# A nanobody against a putative addiction module antidote protein

The surface covered by this nanobody lay near the N-terminus of a putative addiction module antidote protein from Pasteurellaceae. It comprised an opening loop and the helices that follow, where aromatic and aliphatic side chains sat among charged ones.

Target sequence: MKFIEYDAAKYLTDEETIAFYLTDALENGSEAEFLLALKNVAKARGMTQLAKDSGVPRESLYKTLSGESKPRFETITKIVNALGVNLAFTPRSTSI

Starting nanobody: QVQLVESGGGLVQAGGSLRLSCAASGYDVSFLNTGWFRQAPGKEREGVAAMIVLAGSTLYADSVKGRFTISRDKGKNTVYLQMDSLKPEDTATYYCAAVRLTRPASEFDHWGQGTQVTVSS

Computed backbone of the complex, before any changes:
């Protein structure tokens, strides 16, 4: 019995949900997990449409999100801005 | 990493109720897809209930719909399974499971130790 059939991309359709999802990956995941989260959001938007909206060529977008290259911060910010969300920083708690 | 500890199992008569708890540590349950699975002796593990965060929804196996309710308490970082109108067929070891939102929900990779539920007729 298939209990759960779930594709995160199906639900990453509005800016509030996208921001929630990316924030979790950024704060709680590795760099690789953040890039995976961006890839899932890009899949929801469609790579062709995201390329148009971000100004990042489709081939470069694919390489960045697959991990084939180390992304420049400029590329990350273009993708994030095209998704309709902002990068934000929260203070880190220390245990010392 | 994510650690899950179940409690609340026990022996109960048919028609009775139990509430299972799954205390999570090492991660905020608000950012986890969570679920309850069960396995009876000689049977395959089966999904019982799940909470899918991005969908804002809960899922239930047909055999438990209307009798079981999954919920969570963010303040206690705990997931619950309320089990009502219990039947002998519900006898099993119940496991809490979780997966981060960036992973496929079908790939639950964090599991508790299990808690036994026995329903007598």
């Amino acid at each position: 019995m298939k209990f759960i059939e779930y594709d995160a991309a199906k639900y990453l359709t509005d800016e509030e949900t996208i921001a929630f999802y990316l924030t979790d990956a950024l704060e709680n995941g590795s760099e690789a997990e953040f890039l995976l989260a961006l890839k899932n959001v890009a899949k929801a938007r469609g790579m062709t449409q995201l390329a148009k909206d971000s100004g990042v060529p489709r081939e470069s977008l694919y390489k960045t999100l697959s991990g084939e290259s180390k992304p420049r911060f400029e590329t990350i910010t273009k993708i994030v801005n095209a998704l309709g969300v902002n990068l934000a920083f929260t203070p880190r708690s220390t245990s010392i | 990493q994510v650690q899950l500890v179940e409690s609340g199992g026990g022996l109960v008569q048919a028609g009775g109720s139990l509430r299972l708890s799954c205390a999570a540590s090492g991660y905020d349950v608000s950012f986890l897809n969570t679920g309850w699975f069960r396995q009876a002796p000689g049977k395959e593990r089966e999904g019982v209930a799940a909470m899918i965060v991005l969908a804002g929804s809960t899922l239930y196996a047909d055999s438990v719909k209307g009798r079981f309710t999954i919920s969570r308490d963010k303040g206690k970082n705990t997931v619950y399974l309320q089990m009502d109108s219990l039947k002998p067929e519900d006898t099993a070891t119940y496991y809490c499971a979780a997966v981060r939102l960036t992973r496929p929900a079908s790939e639950f990779d964090h599991w508790g130790q299990g808690t036994q539920v026995t329903v007598s007729s």

All structures and outcomes were computed, and none was measured by experiment. Residues are numbered sequentially along each chain, without an antibody numbering scheme. Every mutation was made in the binder, on the best design so far, and fell in one of its complementarity-determining regions (CDRs).

## 1. Asn33→Tyr + Leu101→Ile + Ser106→Gly

Asn33 in CDR1 grazed target Tyr6. In CDR3, Leu101 rested against target Tyr21 and Ser106 brushed target Ile4. With these mutations, the nanobody was predicted to bind less strongly. The mutant could not be placed reliably on the target, so no contacts explained the decline.

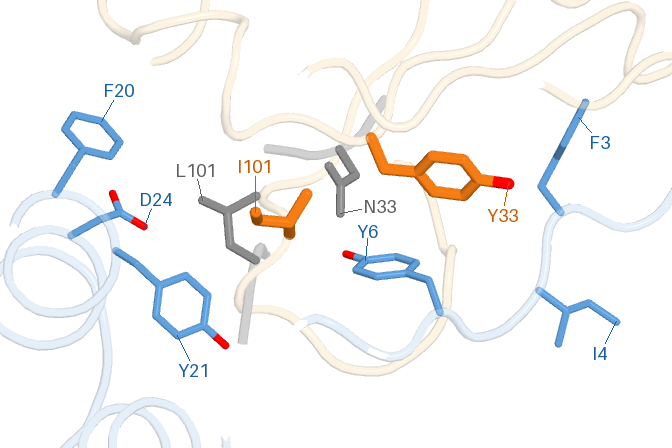
Leu101→Ile and Asn33→Tyr, with old side chains in gray, new ones in orange, and target residues including Tyr6, Phe20 and Tyr21 in blue. The close-ups each come from a single predicted structure, whose polar contacts are dashed; some don't hold up in repeat predictions, and the text doesn't count them.

## 2. Asn33→Leu + Arg100→Lys

Asn33 lay at the edge of target Tyr6, while Arg100 in CDR3 formed a salt bridge with target Glu33. Of the starting design and this mutant, the better predicted binder was the starting design. No dependable complex emerged. Lysine keeps the charge but lacks arginine's forked hydrogen-bonding group, which may have mattered, as may the loss of the polar asparagine.

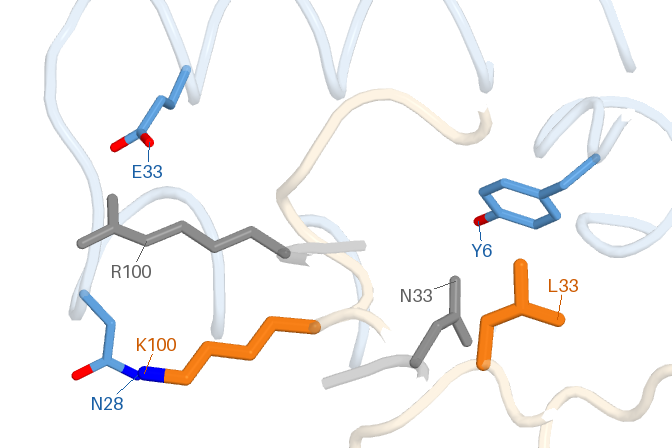
Arg100→Lys and Asn33→Leu, with target Tyr6, Asn28 and Glu33.

## 3. Asn33→Ser + Ile52→Leu + Leu54→Val

Asn33 made only its light contact. In CDR2, Ile52 lay on target Ile4 and Tyr6, and Leu54 nestled among target Tyr6, Ala8, Leu12 and Tyr21. Introducing the mutations gave looser predicted binding. The mutant's placement was uncertain, but shortening or rebranching closely fitted side chains could have left gaps.

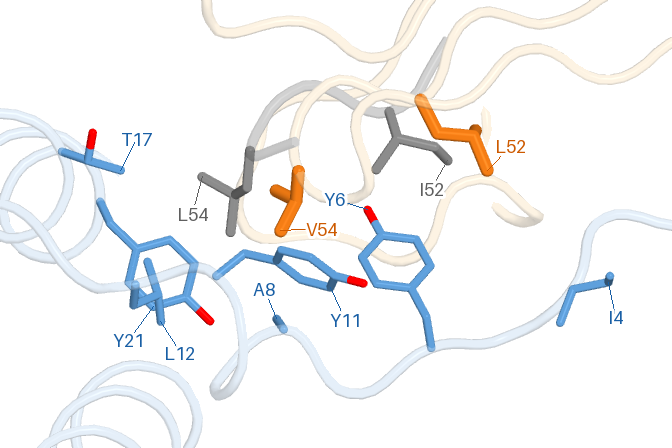
Leu54→Val and Ile52→Leu, with target Ile4, Tyr6, Ala8, Leu12 and Tyr21.

## 4. Val53→Phe + Leu59→Ile

In CDR2, Val53 met target Phe20 and Leu59 met target Ile4. So altered, the binder was expected to hold the target less strongly. No trustworthy binding geometry was found. Both positions stayed hydrophobic, suggesting a problem of size or shape.

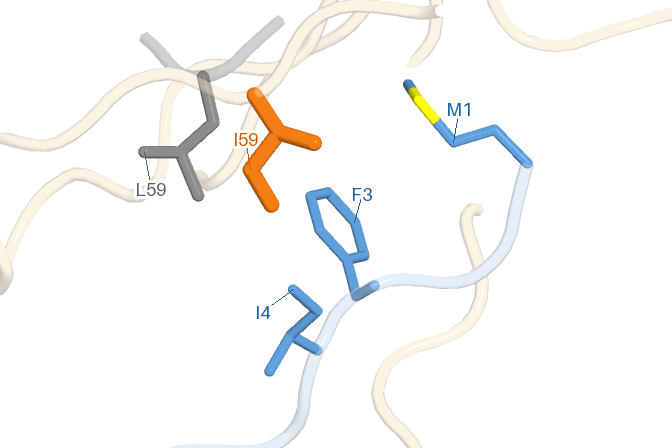
Leu59→Ile, with target Met1, Phe3 and Ile4.

## 5. Leu54→Tyr + Leu59→Pro + Ala105→Ser

Leu54 occupied its hydrophobic patch, Leu59 touched target Ile4, and Ala105 in CDR3 touched target Tyr6. Between this mutant and the starting design, the prediction favored the starting design. The new contacts could not be assigned with confidence. A bulky ring or a backbone-restricting proline might have disturbed CDR2.

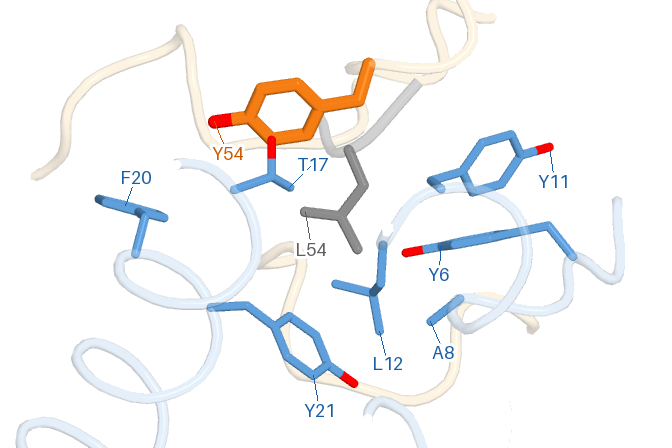
Leu54→Tyr, with target Tyr6, Ala8, Tyr11, Leu12 and Tyr21.

## 6. Phe31→Gly + Arg103→Ser

Phe31 in CDR1 covered target Phe20 and Asp24, whereas Arg103 in CDR3 had no steady partner. Introducing the pair gave far tighter predicted binding, and the mutant became the best design so far.

Gly31 only grazed target Asp24, and Ser103 target Tyr6. Elsewhere, binder Ser106 gained a backbone-to-backbone hydrogen bond with target Tyr6, Ile52 reached target Tyr11, and Glu107 met target Lys2, while binder Leu54 and Ala105 left target Tyr6. Removing the long arginine may have let CDR3 settle along the target's loop, although neither mutation was tested alone.

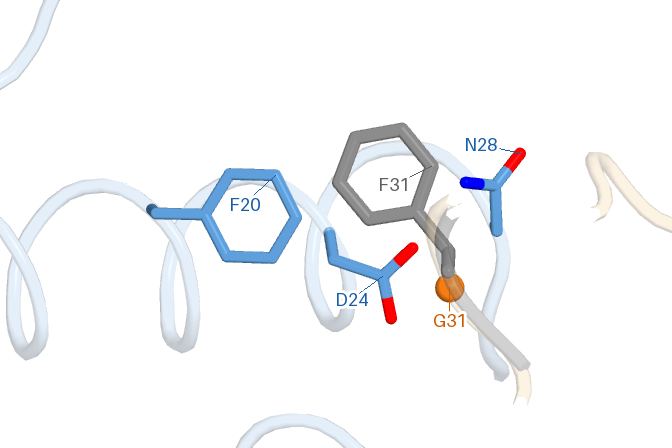
Phe31→Gly, with target Phe20, Asp24 and Asn28.

## 7. Tyr27→Asn + Arg100→Glu

Tyr27 in CDR1 leaned on target Asn28, and Arg100 paired with target Glu33. With these mutations, the nanobody was predicted to bind far less strongly.

Asn27 scarcely reached target Asn28, and Glu100 merely brushed target Tyr6, with the salt bridge gone. Binder Ile52 lost target Tyr11, and binder Leu101 lost target Phe20. Reversing a charge near an acidic residue was a likely cost, possibly compounded by the missing ring.

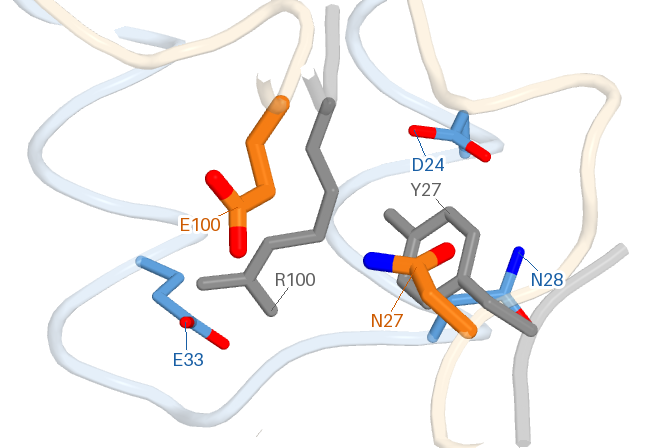
Tyr27→Asn and Arg100→Glu, with target Asp24, Asn28 and Glu33.

## 8. Gly26→Ile + Gly31→Tyr + Thr102→Val

In CDR1, Gly26 had no steady contact and Gly31 grazed target Asp24. Thr102 in CDR3 sat against target Tyr21 and Ala25. Of the best design so far and this mutant, the better predicted binder was the mutant, by a wide margin, and all three mutations were carried forward.

Tyr31 restored ring packing on target Phe20 and Asp24, while Val102 met target Ala25, Glu33 and Ala37. Ile26 found no lasting partner. Valine replaces threonine's hydroxyl with a methyl group, which plausibly suited the target's alanines, but its share of the gain could not be separated.

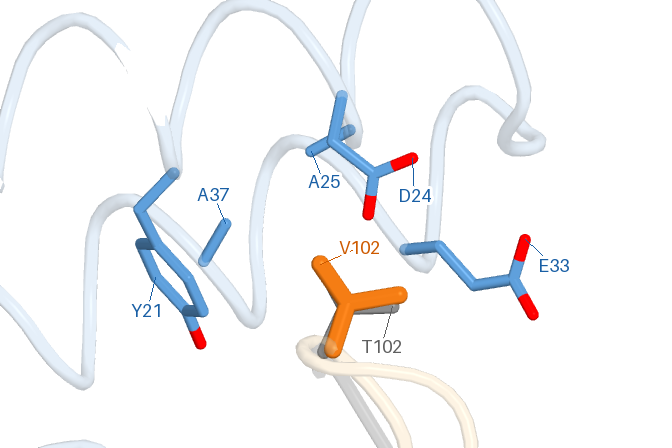
Thr102→Val, with target Tyr21, Ala25, Glu33 and Ala37.

## 9. Tyr31→Gly + Ala105→Val + Ser106→Trp

Tyr31 covered target Phe20 and Asp24, and Ala105 brushed target Tyr6. Ser106 hydrogen-bonded to target Lys2 and, backbone to backbone, to target Tyr6. Introducing the mutations gave much looser predicted binding.

No reliable complex was obtained. Glycine had been tolerated at position 31 in mutant 6, so crowding at positions 105 and 106 was a reasonable suspect, though losing the ring may have contributed.

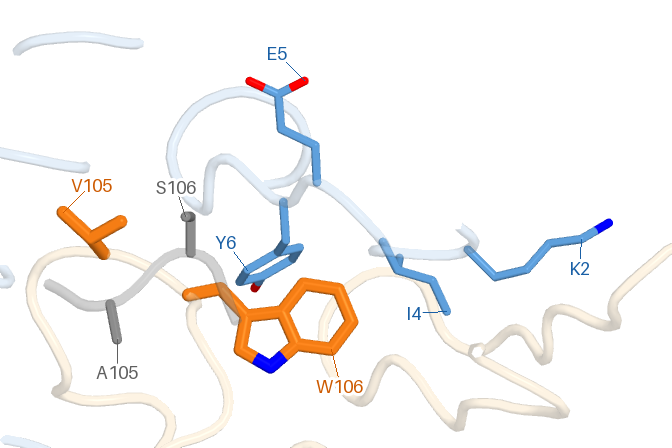
Ser106→Trp and Ala105→Val, with target Lys2, Ile4, Glu5 and Tyr6.

## 10. Leu101→Trp + Ser103→Val

Leu101 lay against target Phe20 and Tyr21, and its backbone hydrogen-bonded to target Tyr6, which Ser103 grazed. So mutated, the binder was expected to bind far less strongly.

Trp101 kept both packing partners and hydrogen-bonded to target Asp24. Binder Leu54 and Arg100 also gained contacts, but binder Tyr31, Asn33 and Ile52 lost target Phe20, Tyr6 and Tyr11, respectively. The larger side chains may have made room for themselves at their neighbors' expense.

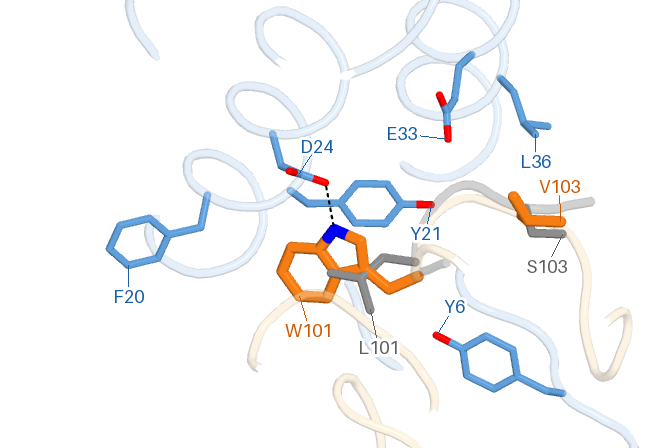
Leu101→Trp and Ser103→Val, with target Tyr6, Phe20, Tyr21, Asp24, Glu33 and Leu36.

## 11. Ser103→Ile + Glu107→Tyr

Ser103 lightly touched target Tyr6, and Glu107 in CDR3 lay along target Lys2 and Ile4. Of the two designs, the stronger predicted binder was the best design so far.

Ile103 still only grazed target Tyr6, and Tyr107 had no steady contact. Despite new packing by binder Leu54 and Leu59, the backbone bond of binder Ser106 disappeared, as did contacts from binder Asn33 and Ile52. CDR3 had probably loosened from the target's loop.

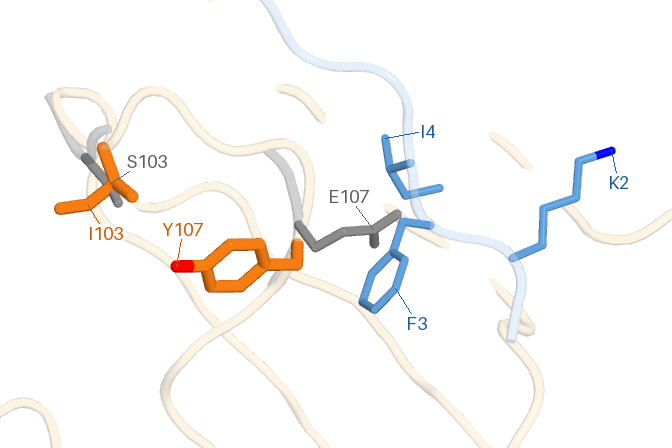
Glu107→Tyr and Ser103→Ile, with target Lys2, Phe3 and Ile4.

## 12. Tyr27→Leu + Ser30→Gln + Ser106→Tyr

Tyr27 hydrogen-bonded to target Asp24 and leaned on target Asn28, while nearby Ser30 brushed target Phe20. Ser106 bonded to target Lys2 and Tyr6. Introducing the mutations loosened predicted binding.

Leu27 kept target Asn28, Gln30 met target Phe20, and Tyr106 rested on target Tyr6 and Asp7. The hydrogen bonds at positions 27 and 106 were gone, however, and the added packing apparently did not compensate.

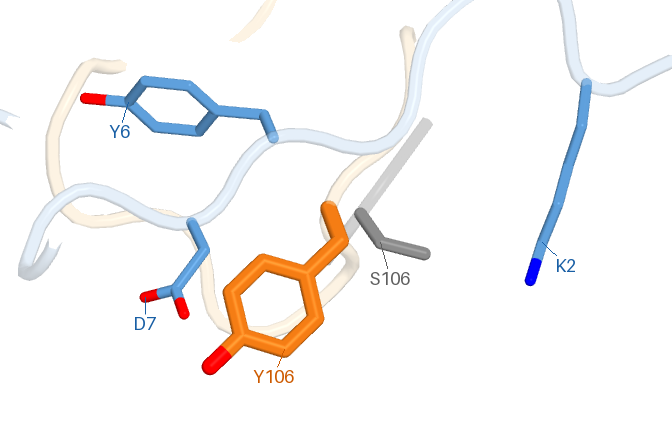
Ser106→Tyr, with target Lys2, Tyr6 and Asp7.

## 13. Ser103→Phe + Ser106→Arg

Ser103 grazed target Tyr6, and Ser106 held its hydrogen bonds to the target's loop. With both replaced, the nanobody was predicted to bind less strongly.

Phe103 reached target Glu33 and Leu36, but Arg106 only skimmed target Ile4 and Glu5, without the serine's bonds. Binder Pro104 lost target Leu36, and binder Glu107 lost target Lys2. A backbone hydrogen bond can depend on side-chain size, and added bulk may have held the chains apart here.

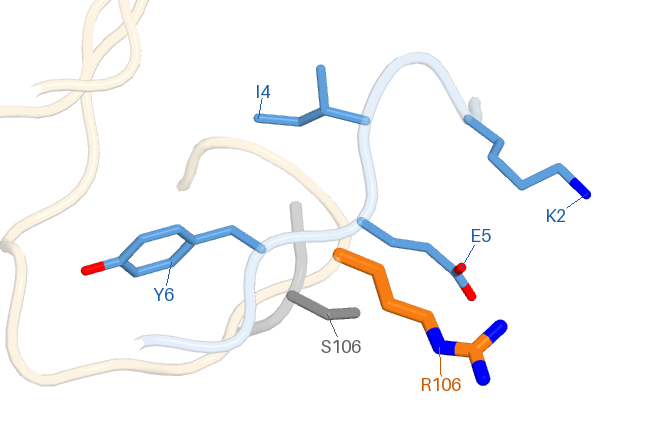
Ser106→Arg, with target Lys2, Ile4, Glu5 and Tyr6.

## 14. Tyr31→Phe + Val99→Ile

Tyr31 covered target Phe20 and Asp24, and Val99 in CDR3 just reached target Ile4. Neither the mutant nor the best design so far was clearly the better predicted binder, and the mutations were not kept.

Phe31 retained the tyrosine's partners, and Ile99 met target Tyr6. The hydroxyl at position 31 therefore seemed dispensable.

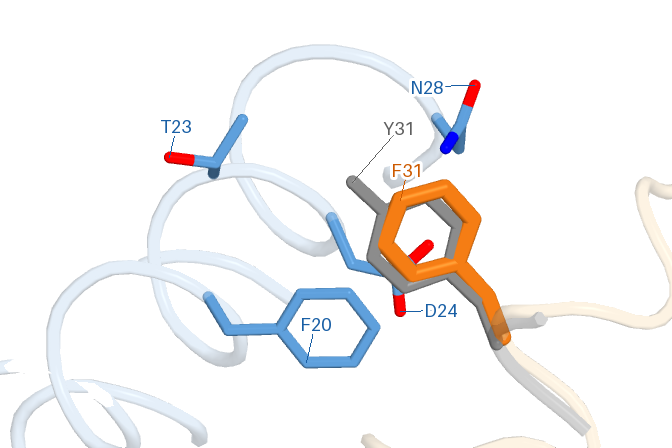
Tyr31→Phe, with target Phe20, Thr23, Asp24 and Asn28.

## 15. Leu54→Met + Phe108→Tyr

Leu54 sat among target Ala8, Tyr11 and Tyr21, and Phe108 in CDR3 rested on target Ile4. Introducing the pair gave weaker computed binding.

Met54 spread further, adding target Tyr6, Thr17 and Phe20, and Tyr108 kept target Ile4. Yet binder Val53 lost target Phe20, Pro104 lost target Leu36, and Ser106 lost its backbone bond. The longer methionine or the added hydroxyl may have shifted the overall fit.

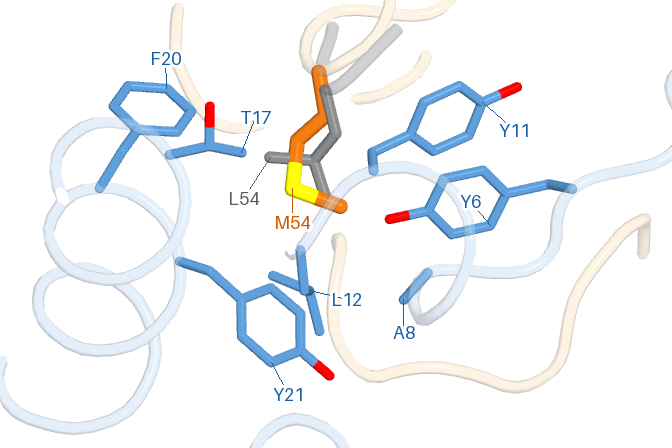
Leu54→Met, with target Tyr6, Ala8, Tyr11, Thr17, Phe20 and Tyr21.

## 16. Ala50→Ser + Glu107→Leu

Ala50 in CDR2 touched target Phe3, and Glu107 lay along target Lys2 and Ile4. So altered, the binder was expected to bind far less strongly.

Ser50 still met target Phe3 and Leu107 still met target Lys2, so the contacts explained little of so large a drop. Removing a negative charge beside lysine, or placing a hydroxyl against a nonpolar ring, might have been responsible.

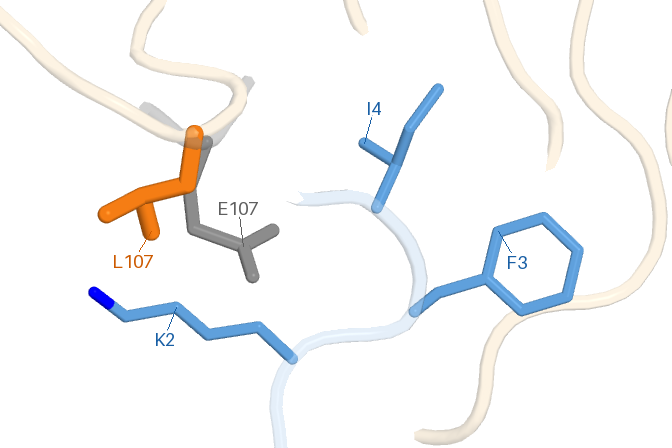
Glu107→Leu, with target Lys2, Phe3 and Ile4.

## 17. Leu59→Arg + Pro104→Glu

Leu59 rested on target Phe3, and Pro104 in CDR3 on target Leu36. Of the two designs, the better predicted binder was the mutant, which became the best design so far.

Both new residues preserved that packing, and Arg59 added a hydrogen bond to the backbone of target Phe3. Long charged side chains can pack through their carbon stems while leaving their tips free for polar partners. The new bond plausibly helped, though replacing the proline may also have done so.

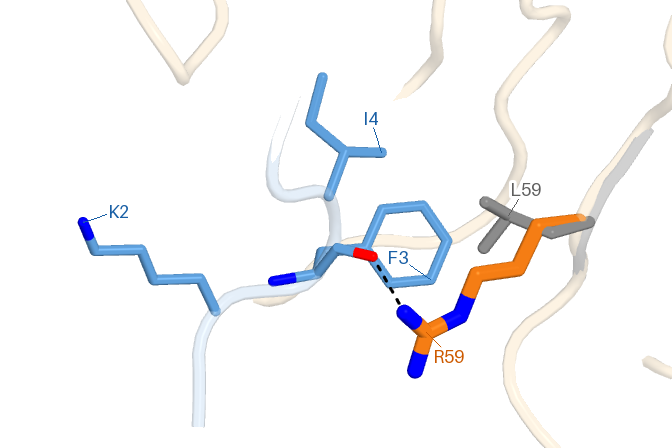
Leu59→Arg, with target Lys2, Phe3 and Ile4.

## 18. Ser103→Asn + Phe108→Val

Ser103 now grazed target Leu36, while Phe108 lay on target Ile4. Introducing these mutations gave far looser predicted binding. The mutant had no dependable position on the target. Valine may have been too short to replace the ring, or asparagine too large at position 103.

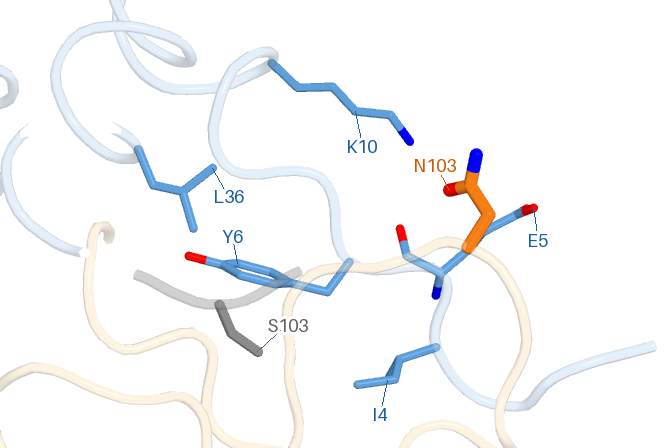
Ser103→Asn, with the mutant laid onto the earlier design's pose beside target Ile4, Glu5, Tyr6, Lys10 and Leu36.

## 19. Leu54→Trp + Ser106→Leu

Leu54 fitted among target Ala8, Tyr11 and Tyr21, and Ser106 paired its backbone with that of target Tyr6. With both mutated, the nanobody was predicted to bind far less strongly. The complex was too uncertain to interpret, although crowding at either site was plausible.

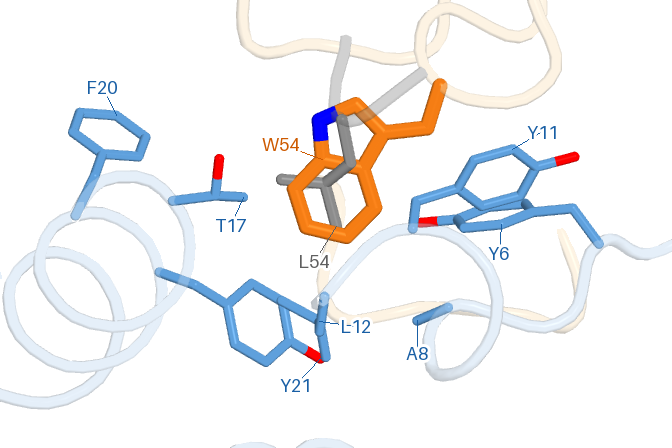
Leu54→Trp, with target Tyr6, Ala8, Tyr11, Phe20 and Tyr21.

## The resulting design

Mutant 17 was the best overall and was predicted to bind far better than the starting nanobody, with a confidently modelled interface. Relative to the start, it carried Gly26→Ile + Phe31→Tyr + Leu59→Arg + Thr102→Val + Arg103→Ser + Pro104→Glu.

Final sequence: QVQLVESGGGLVQAGGSLRLSCAASIYDVSYLNTGWFRQAPGKEREGVAAMIVLAGSTRYADSVKGRFTISRDKGKNTVYLQMDSLKPEDTATYYCAAVRLVSEASEFDHWGQGTQVTVSS

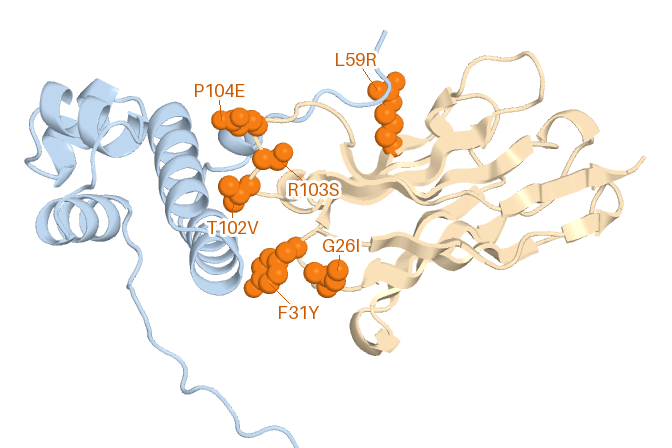
The whole final complex, with the target in pale blue, the binder in pale orange, and side chains that differ from the start as orange spheres.

## What this target wants from a binder

Because mutations always came in groups, preferences at single positions remain inferences.

Along the target's opening loop, the predictions favored a close approach by CDR3, with serines at binder positions 103 and 106 and a backbone bond from the latter to target Tyr6. Binder Glu107 supplied a salt bridge to target Lys2 in the final model, Phe108 covered target Ile4, and binder Phe37, Ala50 and Arg59 gathered around target Phe3.

On the helices, they favored medium-sized aliphatic side chains at binder positions 52, 53, 54, 101 and 102, fitted around target Tyr11, Phe20, Tyr21 and nearby alanines. Either tyrosine or phenylalanine served at binder position 31. The target's acidic residues were met by binder Tyr27, hydrogen-bonded to target Asp24, and binder Arg100, paired with target Glu33.

The predictions disfavored designs that resized binder Leu54, enlarged positions 101, 103 or 106, reversed the charge at 100, or removed it at 107. Extra packing was generally a poor trade when it cost the backbone bond to target Tyr6.